User: The target is an MGMT family protein from Actinospica.

Target sequence: MTGSTSRPHVAPYVERVLALVRRIPPAKVMTYGDIAEFLEQGTARQVGAAMSGYGSTVPWWRVVNASGRLPENLRGEAAAHYLAEGTPFDLVGERVRLPRCRWDGSA

Starting nanobody, numbered sequentially along the chain: QVQLQESGGGLVQAGGSLRLSCAASGSSISDATAGWYRQAPGKEREFVAGIYVDETTGYADSVKGRFTISRDNAKNTVYLQMNSLKPEDTAVYYCAVVSRLSGGSLLRSSYYKFYWGQGTQVTVSS

Structure prediction before any mutation:
Amino acid sequence: MTGSTSRPHVAPYVERVLALVRRIPPAKVMTYGDIAEFLEQGTARQVGAAMSGYGSTVPWWRVVNASGRLPENLRGEAAAHYLAEGTPFDLVGERVRLPRCRWDGSA
Amino acid sequence: QVQLQESGGGLVQAGGSLRLSCAASGSSISDATAGWYRQAPGKEREFVAGIYVDETTGYADSVKGRFTISRDNAKNTVYLQMNSLKPEDTAVYYCAVVSRLSGGSLLRSSYYKFYWGQGTQVTVSS
Repeated sequence: MTGSTSRPHVAPYVERVLALVRRIPPAKVMTYGDIAEFLEQGTARQVGAAMSGYGSTVPWWRVVNASGRLPENLRGEAAAHYLAEGTPFDLVGERVRLPRCRWDGSA
Repeated sequence: QVQLQESGGGLVQAGGSLRLSCAASGSSISDATAGWYRQAPGKEREFVAGIYVDETTGYADSVKGRFTISRDNAKNTVYLQMNSLKPEDTAVYYCAVVSRLSGGSLLRSSYYKFYWGQGTQVTVSS
């Protein structure tokens, strides 16, 4: 271990991801790739890692993969959020209907 | 196992009010997220309002300020108070819940179940 536990290039990037996720409105979603593109930094995989490691305190159900899905173990809990927020959700396919709820980052 | 029955629909003049009820039976819904959806003829079912266990609420833009979702856990019932009704509110209204099954399997999909009511017709005449 060569330094302190606060490594700037890791912590600032994760904070940028989480800050953007907090801005996603109810009933809207972004994909991991959408987040990377909006931030002009990182990849979908790096966004996924940040969410997996640090995403429990943000509206994580609003971040999905390119198919509109979350990891299987989170889909039930996410569905309750989609019901309460009105996110267009395909119950059989267990995915959000991306064309109807994809957020472009605007207010 | 939860069964949902909506009531309170009917014919009302524009500007009027209705209160829909969704009575749950079979199990308590006190730890369930609930919502109201509606479907007009020839249209897809759309979200109207939702309520979390902690009573945090959400509304479709088209009904904000006019509709209020609430719950009474002692009566195992979810309500939708609809004020200032408009002809475009005409639809079949469906209650829905996502309920957590206590004591069930640890498999994720069996931990949450979706339940829908049969619907109640609301018709708003001008």

Model: All the structures and binding effects discussed here come from computation, not measurement.

User: Gain, loss or no change from G35L/G58Y/R108L in the binder?

Model: A large predicted loss. In the starting binder, G35 and G58 graze the target's L83 and A84, respectively, while R108 rests on the target's N73. The variant has no reliable bound structure. Bulky replacements for the glycines may crowd the target helix, but the three changes cannot be judged separately.

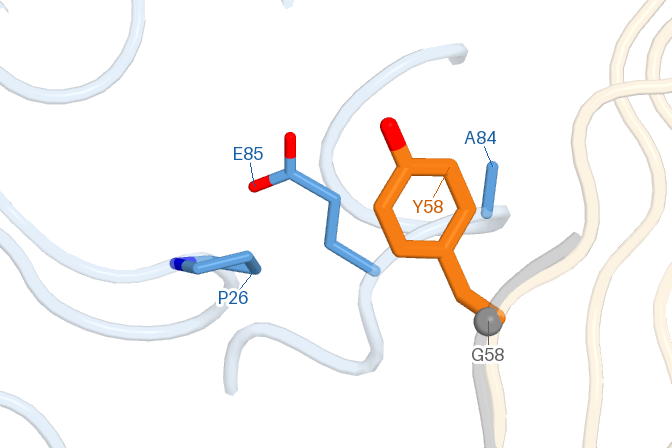
G58Y is shown near target P26, A84 and E85, with the old residue gray, the new one orange and the target's residues blue. In every panel, a dashed line is a polar contact in that particular model; the text follows the consensus of the predictions, so the two can differ.

User: Does T33I/Y112S/F114M strengthen or weaken the complex with the target?

Model: It weakens the modelled complex greatly. Originally, binder T33 lies against target A80 and A84, Y112 against target G76, and F114 against target A79 and L91. The new contacts are uncertain, but removing two aromatic rings from CDR3 plausibly leaves less surface buried.

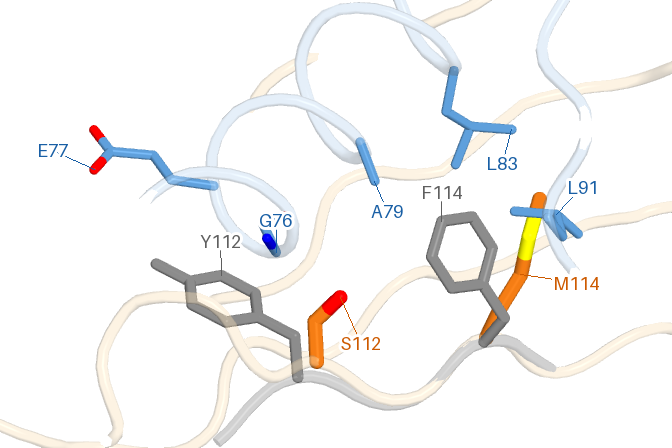
Y112S/F114M is shown with target G76, A79, L83 and L91.

User: Does A34V/G35R/Y112N compromise binding relative to the parent sequence, the best design so far?

Model: Yes, predicted binding suffers badly, and no convincing complex emerges. The parent's A34 and G35 sit at the edge of target L83, so arginine may bring too much bulk and charge beside that leucine. Y112N also removes the ring covering target G76.

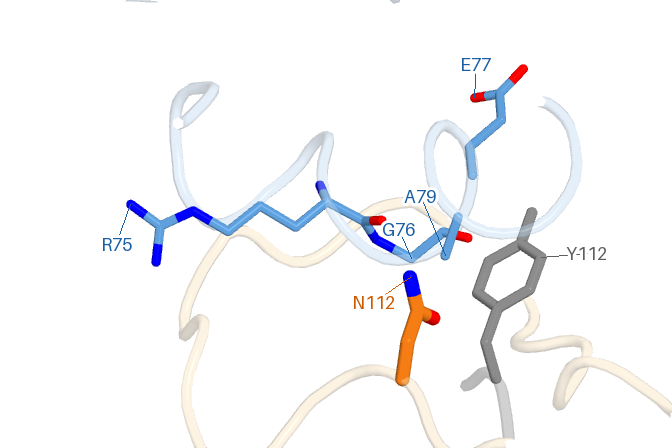
Y112N is shown with target R75, G76, E77 and A79.

User: Assess whether the G50L/A96V/F114T variant is likely to gain or lose affinity.

Model: It is expected to lose a great deal. Binder G50 and A96 both brush target L83, and G50 also reaches target A84. Enlarging them while shrinking F114 could spoil the fit, although the variant cannot be placed well enough to tell.

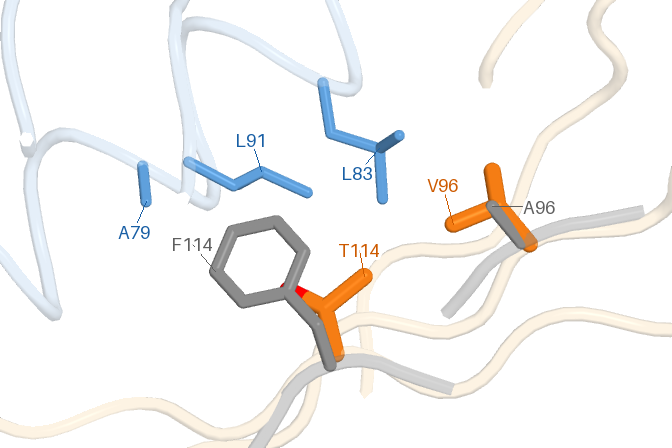
F114T/A96V is shown with target A79, L83 and L91.

User: Gain, loss or no change from Y52L/G58N/L107R?

Model: A predicted gain, and this becomes the parent sequence. In CDR2, L52 gives up the tyrosine's hydrogen bond to target H81 but stays against H81 and A84. Where glycine hardly made contact, binder N58 hydrogen-bonds to the backbone of target A84 and packs against A84 and E85. Binder position 107 has no lasting contact before or after this step. The short amide reaching the target backbone is a plausible source of the gain, though it is not tested alone.

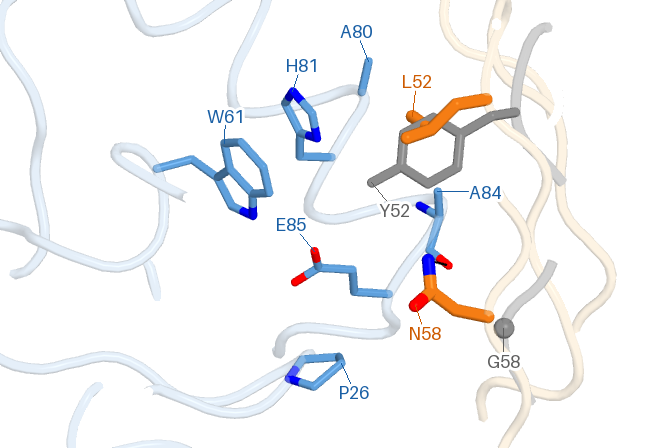
Y52L/G58N is shown with target H81, A84 and E85.

User: Does G50F/I51H/R108N strengthen or weaken the complex?

Model: It weakens it sharply in the prediction. The parent's G50 and I51 only skim target A84, and its R108 skims target E72. No dependable arrangement is found for the variant, perhaps because a phenyl ring cannot fit where glycine faces the helix.

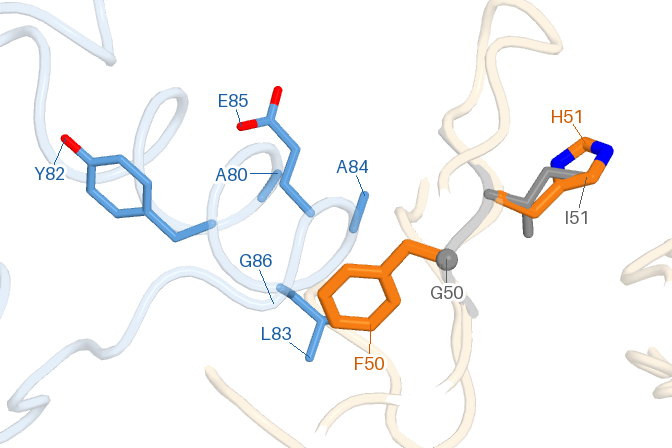
G50F/I51H is shown with target L83, A84 and E85.

User: Does T33I/L52I/S110A compromise binding relative to the parent sequence?

Model: Yes, computed binding is far worse. Binder I33 keeps threonine's contacts with target A80 and A84, and binder position 110 has no steady contact either way. I52, however, loses leucine's packing against target H81 and only grazes A84. Branching closer to the backbone may suit this helix surface poorly, though T33I could also contribute.

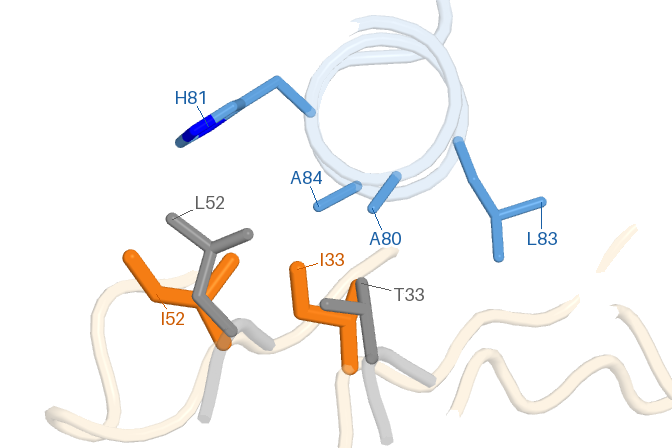
T33I/L52I is shown with target A80, H81, L83 and A84.

User: Is A32Y/L52N/N58A likely to gain or lose affinity?

Model: It is predicted to lose heavily, with no trustworthy bound structure. The parent's A32 has no stable contact, so suspicion falls on CDR2: L52N puts a polar group where leucine meets target H81 and A84, and N58A removes the amide that bonds to the target backbone.

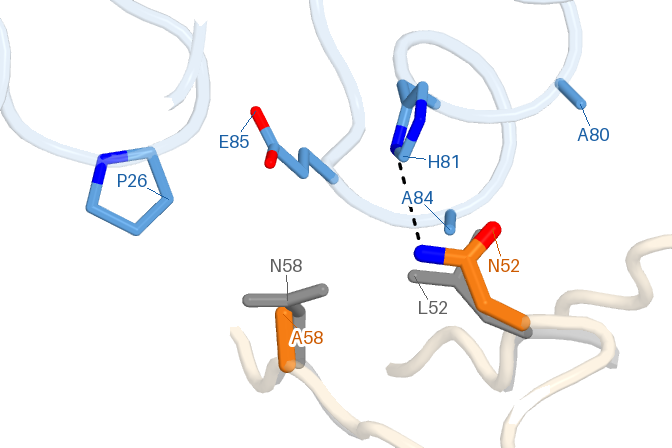
L52N/N58A is shown with target H81, A84 and E85.

User: Gain, loss or no change from D54N/V98L/L106G?

Model: A computed gain, and all three changes join the parent sequence. In CDR3, V98 lies against target A80 and L83, whereas L98 lies against target A79 and A80. The longer hydrophobic side chain may cover these small alanines better. Binder positions 54 and 106 make no steady contact before or after, but R108 regains its packing against target N73. The loop may therefore settle differently, and no single change can take the credit.

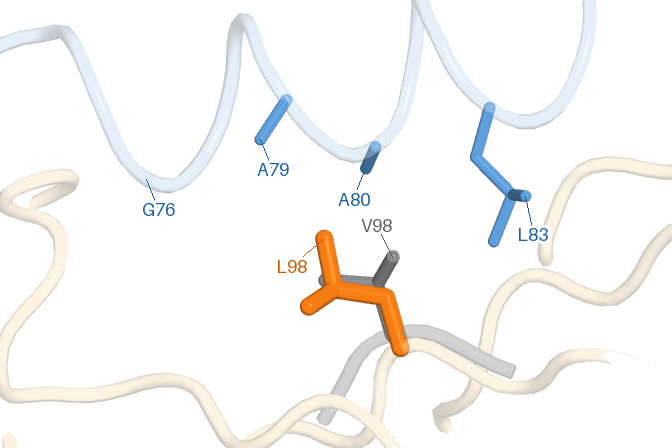
V98L is shown with target G76, A79, A80 and L83.

User: Does T33V/L52N/N58G strengthen or weaken the complex?

Model: It greatly weakens the predicted complex. Binder V33 touches target A80, L83 and A84, as the parent's threonine does. But N52 loses contact with target H81, and G58 loses the hydrogen bond to target A84 and most of its packing. The binder's framework Y37 also loses its bond to the backbone of target L83, suggesting a looser hold on the end of the helix.

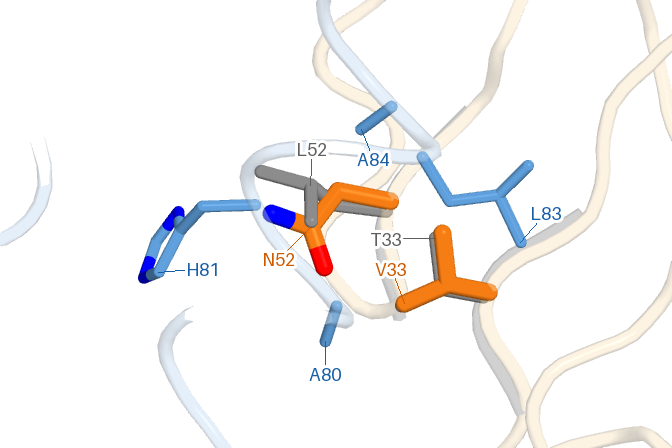
T33V/L52N is shown with target A80, H81, L83 and A84.

User: Does I51Y/L52F/V97F compromise binding relative to the parent sequence?

Model: Yes, modelled binding is worse. Binder F52 retains leucine's contacts with target H81 and A84 and adds A80. Binder positions 51 and 97 still only brush target A84 and L83, respectively. These contacts do not explain the loss.

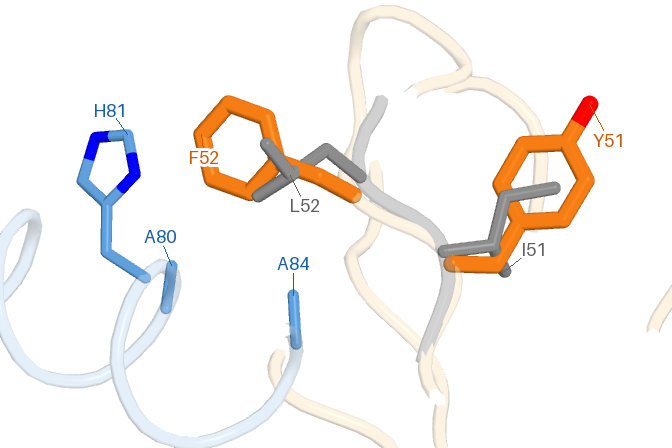
L52F/I51Y is shown with target A80, H81 and A84.

User: Assess whether A32K/E55D/S105R is likely to gain or lose affinity.

Model: Likely neither, as predicted affinity roughly holds. None of these binder positions engages the target steadily before or after, which may explain the tolerance. Binder R108 loses its packing against target N73 at little apparent cost. The parent sequence stays as it is.

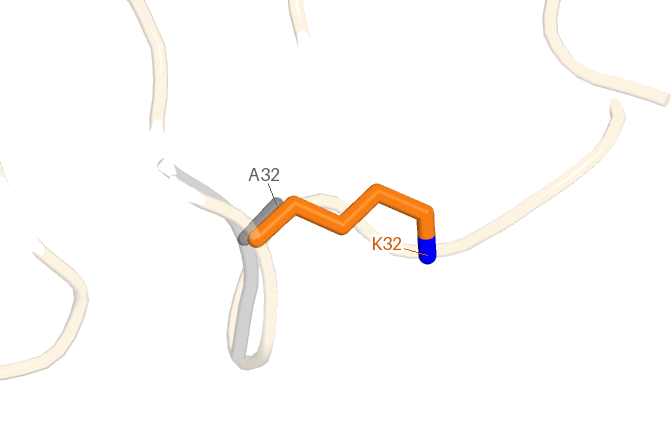
A32K is shown, with no target residue near enough to draw.

User: Gain, loss or no change from G50D/I51D/L52E?

Model: A large computed loss, leaving the binder's placement unresolved. All three parent residues lie near target A84, with L52 also against target H81. Acidic groups would be costly to bury there and might be repelled by target E85.

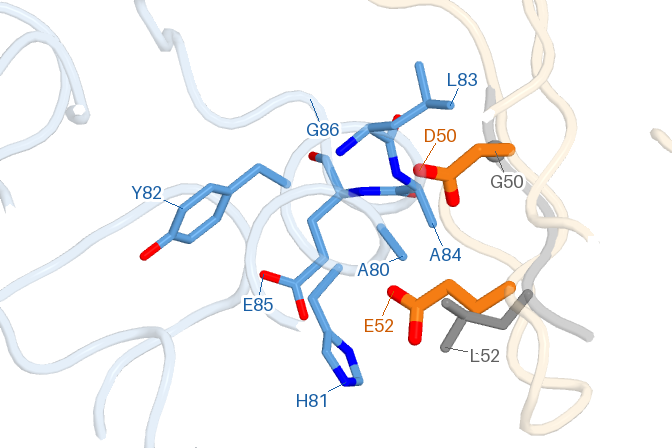
L52E/G50D is shown with target H81, A84 and E85.

User: Does A34P/I51N/Y112W strengthen or weaken the complex?

Model: It is predicted to weaken it severely. The parent's A34 and I51 have only marginal contact, while its Y112 covers target G76. The variant's contacts cannot be assigned. Proline and asparagine might disturb the nanobody's own fold, or tryptophan might be too large for the site.

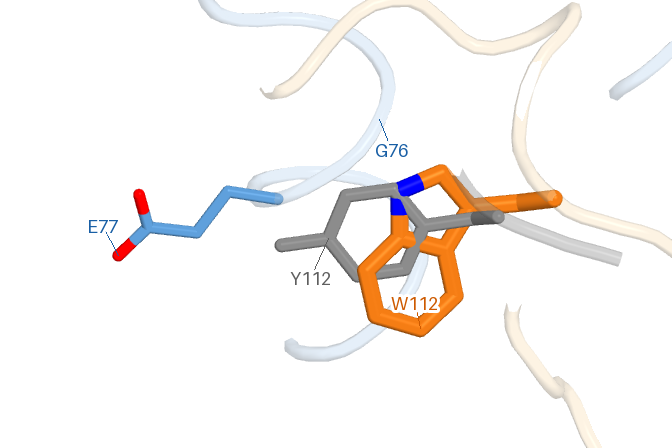
Y112W is shown with target G76 and E77.

User: Does G50V/N58V/R108Q compromise binding relative to the parent sequence?

Model: Yes, predicted binding falls steeply, with no credible docking. Valine cannot reproduce binder N58's side-chain hydrogen bond to target A84, and it adds bulk at binder position 50. The parent's R108 packs against target N73 and shares a backbone-to-backbone hydrogen bond with it. Glutamine could in principle keep that bond, so the valines seem likelier causes.

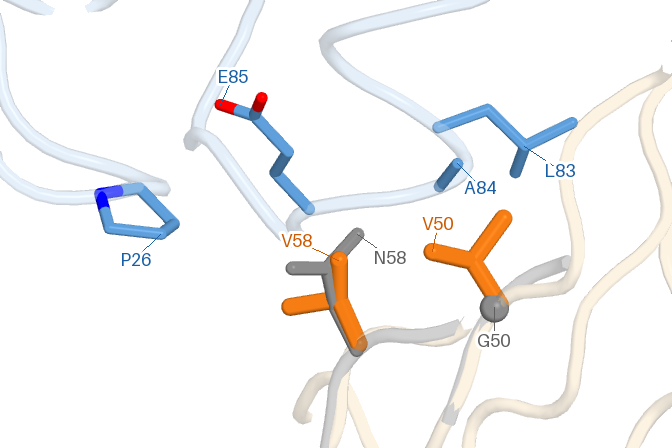
N58V/G50V is shown with target P26, L83, A84 and E85.

User: Is T33K/L52N/N58G likely to gain or lose affinity?

Model: It is expected to lose much of it, and its bound position is unclear. The parent's T33 nestles against target A80, L83 and A84, a nonpolar patch that seems ill suited to lysine. However, L52N/N58G also fares badly alongside T33V, so lysine need not be responsible.

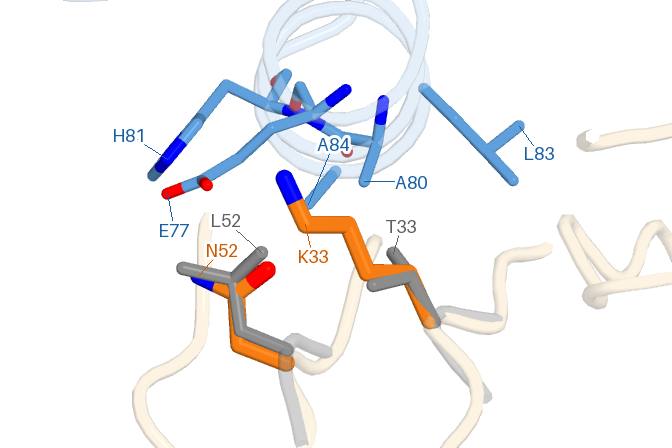
T33K/L52N is shown with target A80, H81, L83 and A84.

User: Gain, loss or no change from T33D/L98N/R107K?

Model: A large predicted loss, without a reliable complex. Binder D33 and N98 bring charge and polarity to the nonpolar surface around target A80. In the current parent, R107 also packs against target L74 and E77, makes backbone hydrogen bonds with G76 and E77, and forms a salt bridge with E77. Lysine keeps the charge but may not keep that geometry.

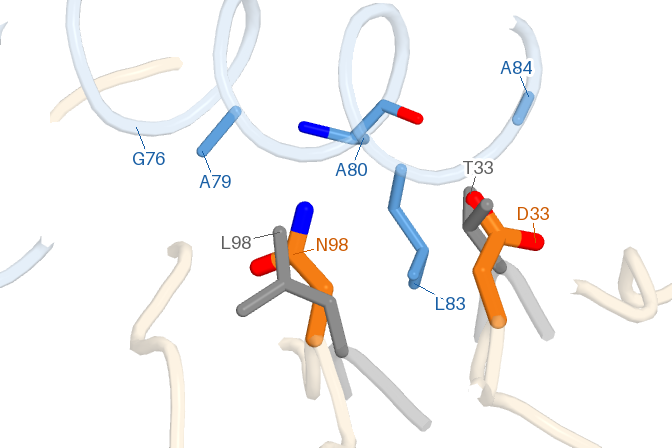
L98N/T33D is shown with target A79, A80, L83 and A84.

User: Does G50R/L52M/L98I strengthen or weaken the complex?

Model: It weakens the computed complex drastically, leaving the new contacts unknown. Arginine may not fit where binder G50 approaches target A84. The other changes stay hydrophobic but reshape the side chains that meet target H81 and A84, and A79 and A80, so they could share the blame.

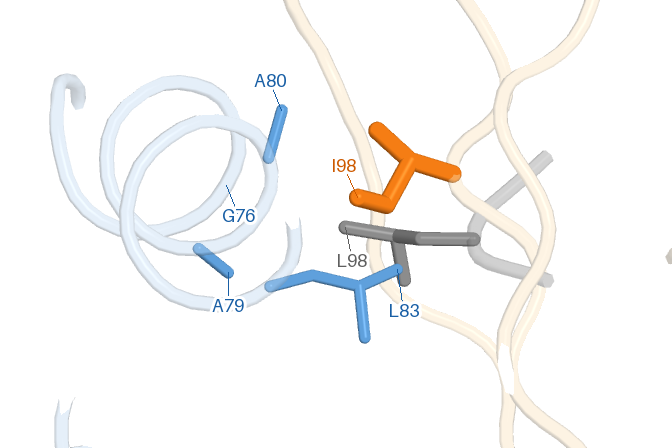
L98I is shown with target G76, A79, A80 and L83.

User: Does T33I/R108F/F114E compromise binding relative to the parent sequence?

Model: Yes, predicted binding is far poorer, with no well-defined placement. The parent's F114 lies against target L83 and L91, where glutamate would probably be a poor partner. The step also alters the binder side chains that meet target N73 and the patch around A80.

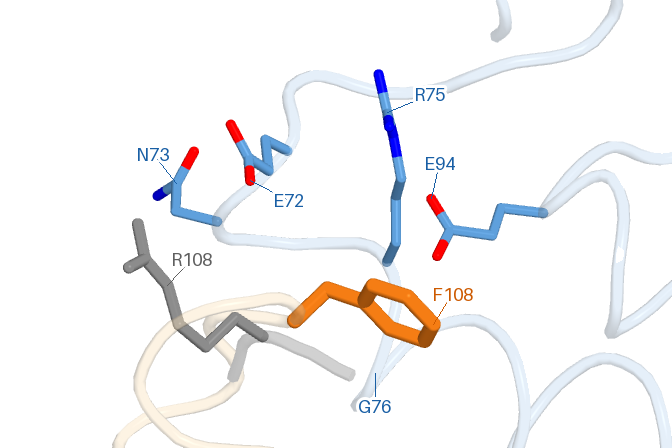
R108F is shown with target E72, N73 and E94.

User: Which design comes out best overall?

Model: The one combining Y52L/G58N/L107R with D54N/V98L/L106G. It is predicted to bind far better than the starting nanobody, and its interface is modelled with confidence.

Its sequence is: QVQLQESGGGLVQAGGSLRLSCAASGSSISDATAGWYRQAPGKEREFVAGILVNETTNYADSVKGRFTISRDNAKNTVYLQMNSLKPEDTAVYYCAVLSRLSGGSGRRSSYYKFYWGQGTQVTVSS

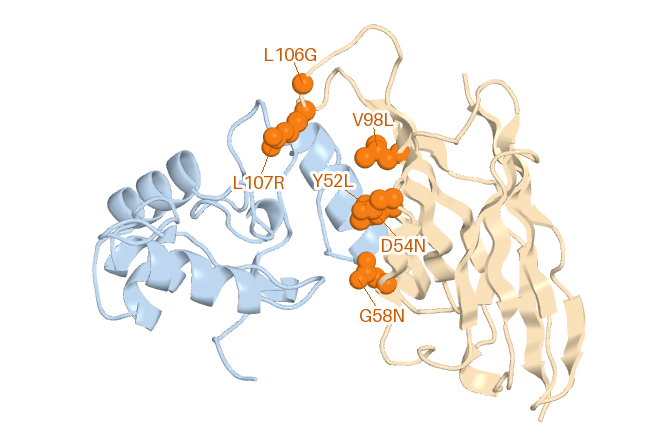
The whole final complex is shown with the target pale blue, the binder pale orange and the side chains that differ from the start as orange spheres.

User: What does this target want from a binder?

Model: The predictions favor close, largely nonpolar packing along the target helix from A79 to A84. The binder supplies this with a compact T33, leucines at 52 and 98, and an aromatic F114 against target L83 and L91. At the helix end, binder F47 covers target A84 to G86, while binder Y37 and N58 offer side-chain hydrogen bonds to the target backbone.

Around that core, they favor complementary charges, pairing binder E44 with target R100 and binder R107 with target E77. Binder R108 holds target N73, S109 hydrogen-bonds to target E94, and the Y112 ring covers target G76.

They also favor keeping the binder's glycines at 35 and 50, and disfavor charge facing the nonpolar patch, losing the amide at 58, and removing the rings at 112 and 114. Binder positions 32, 55 and 105 look more tolerant. Because every step combines changes, these preferences for individual positions remain inferences.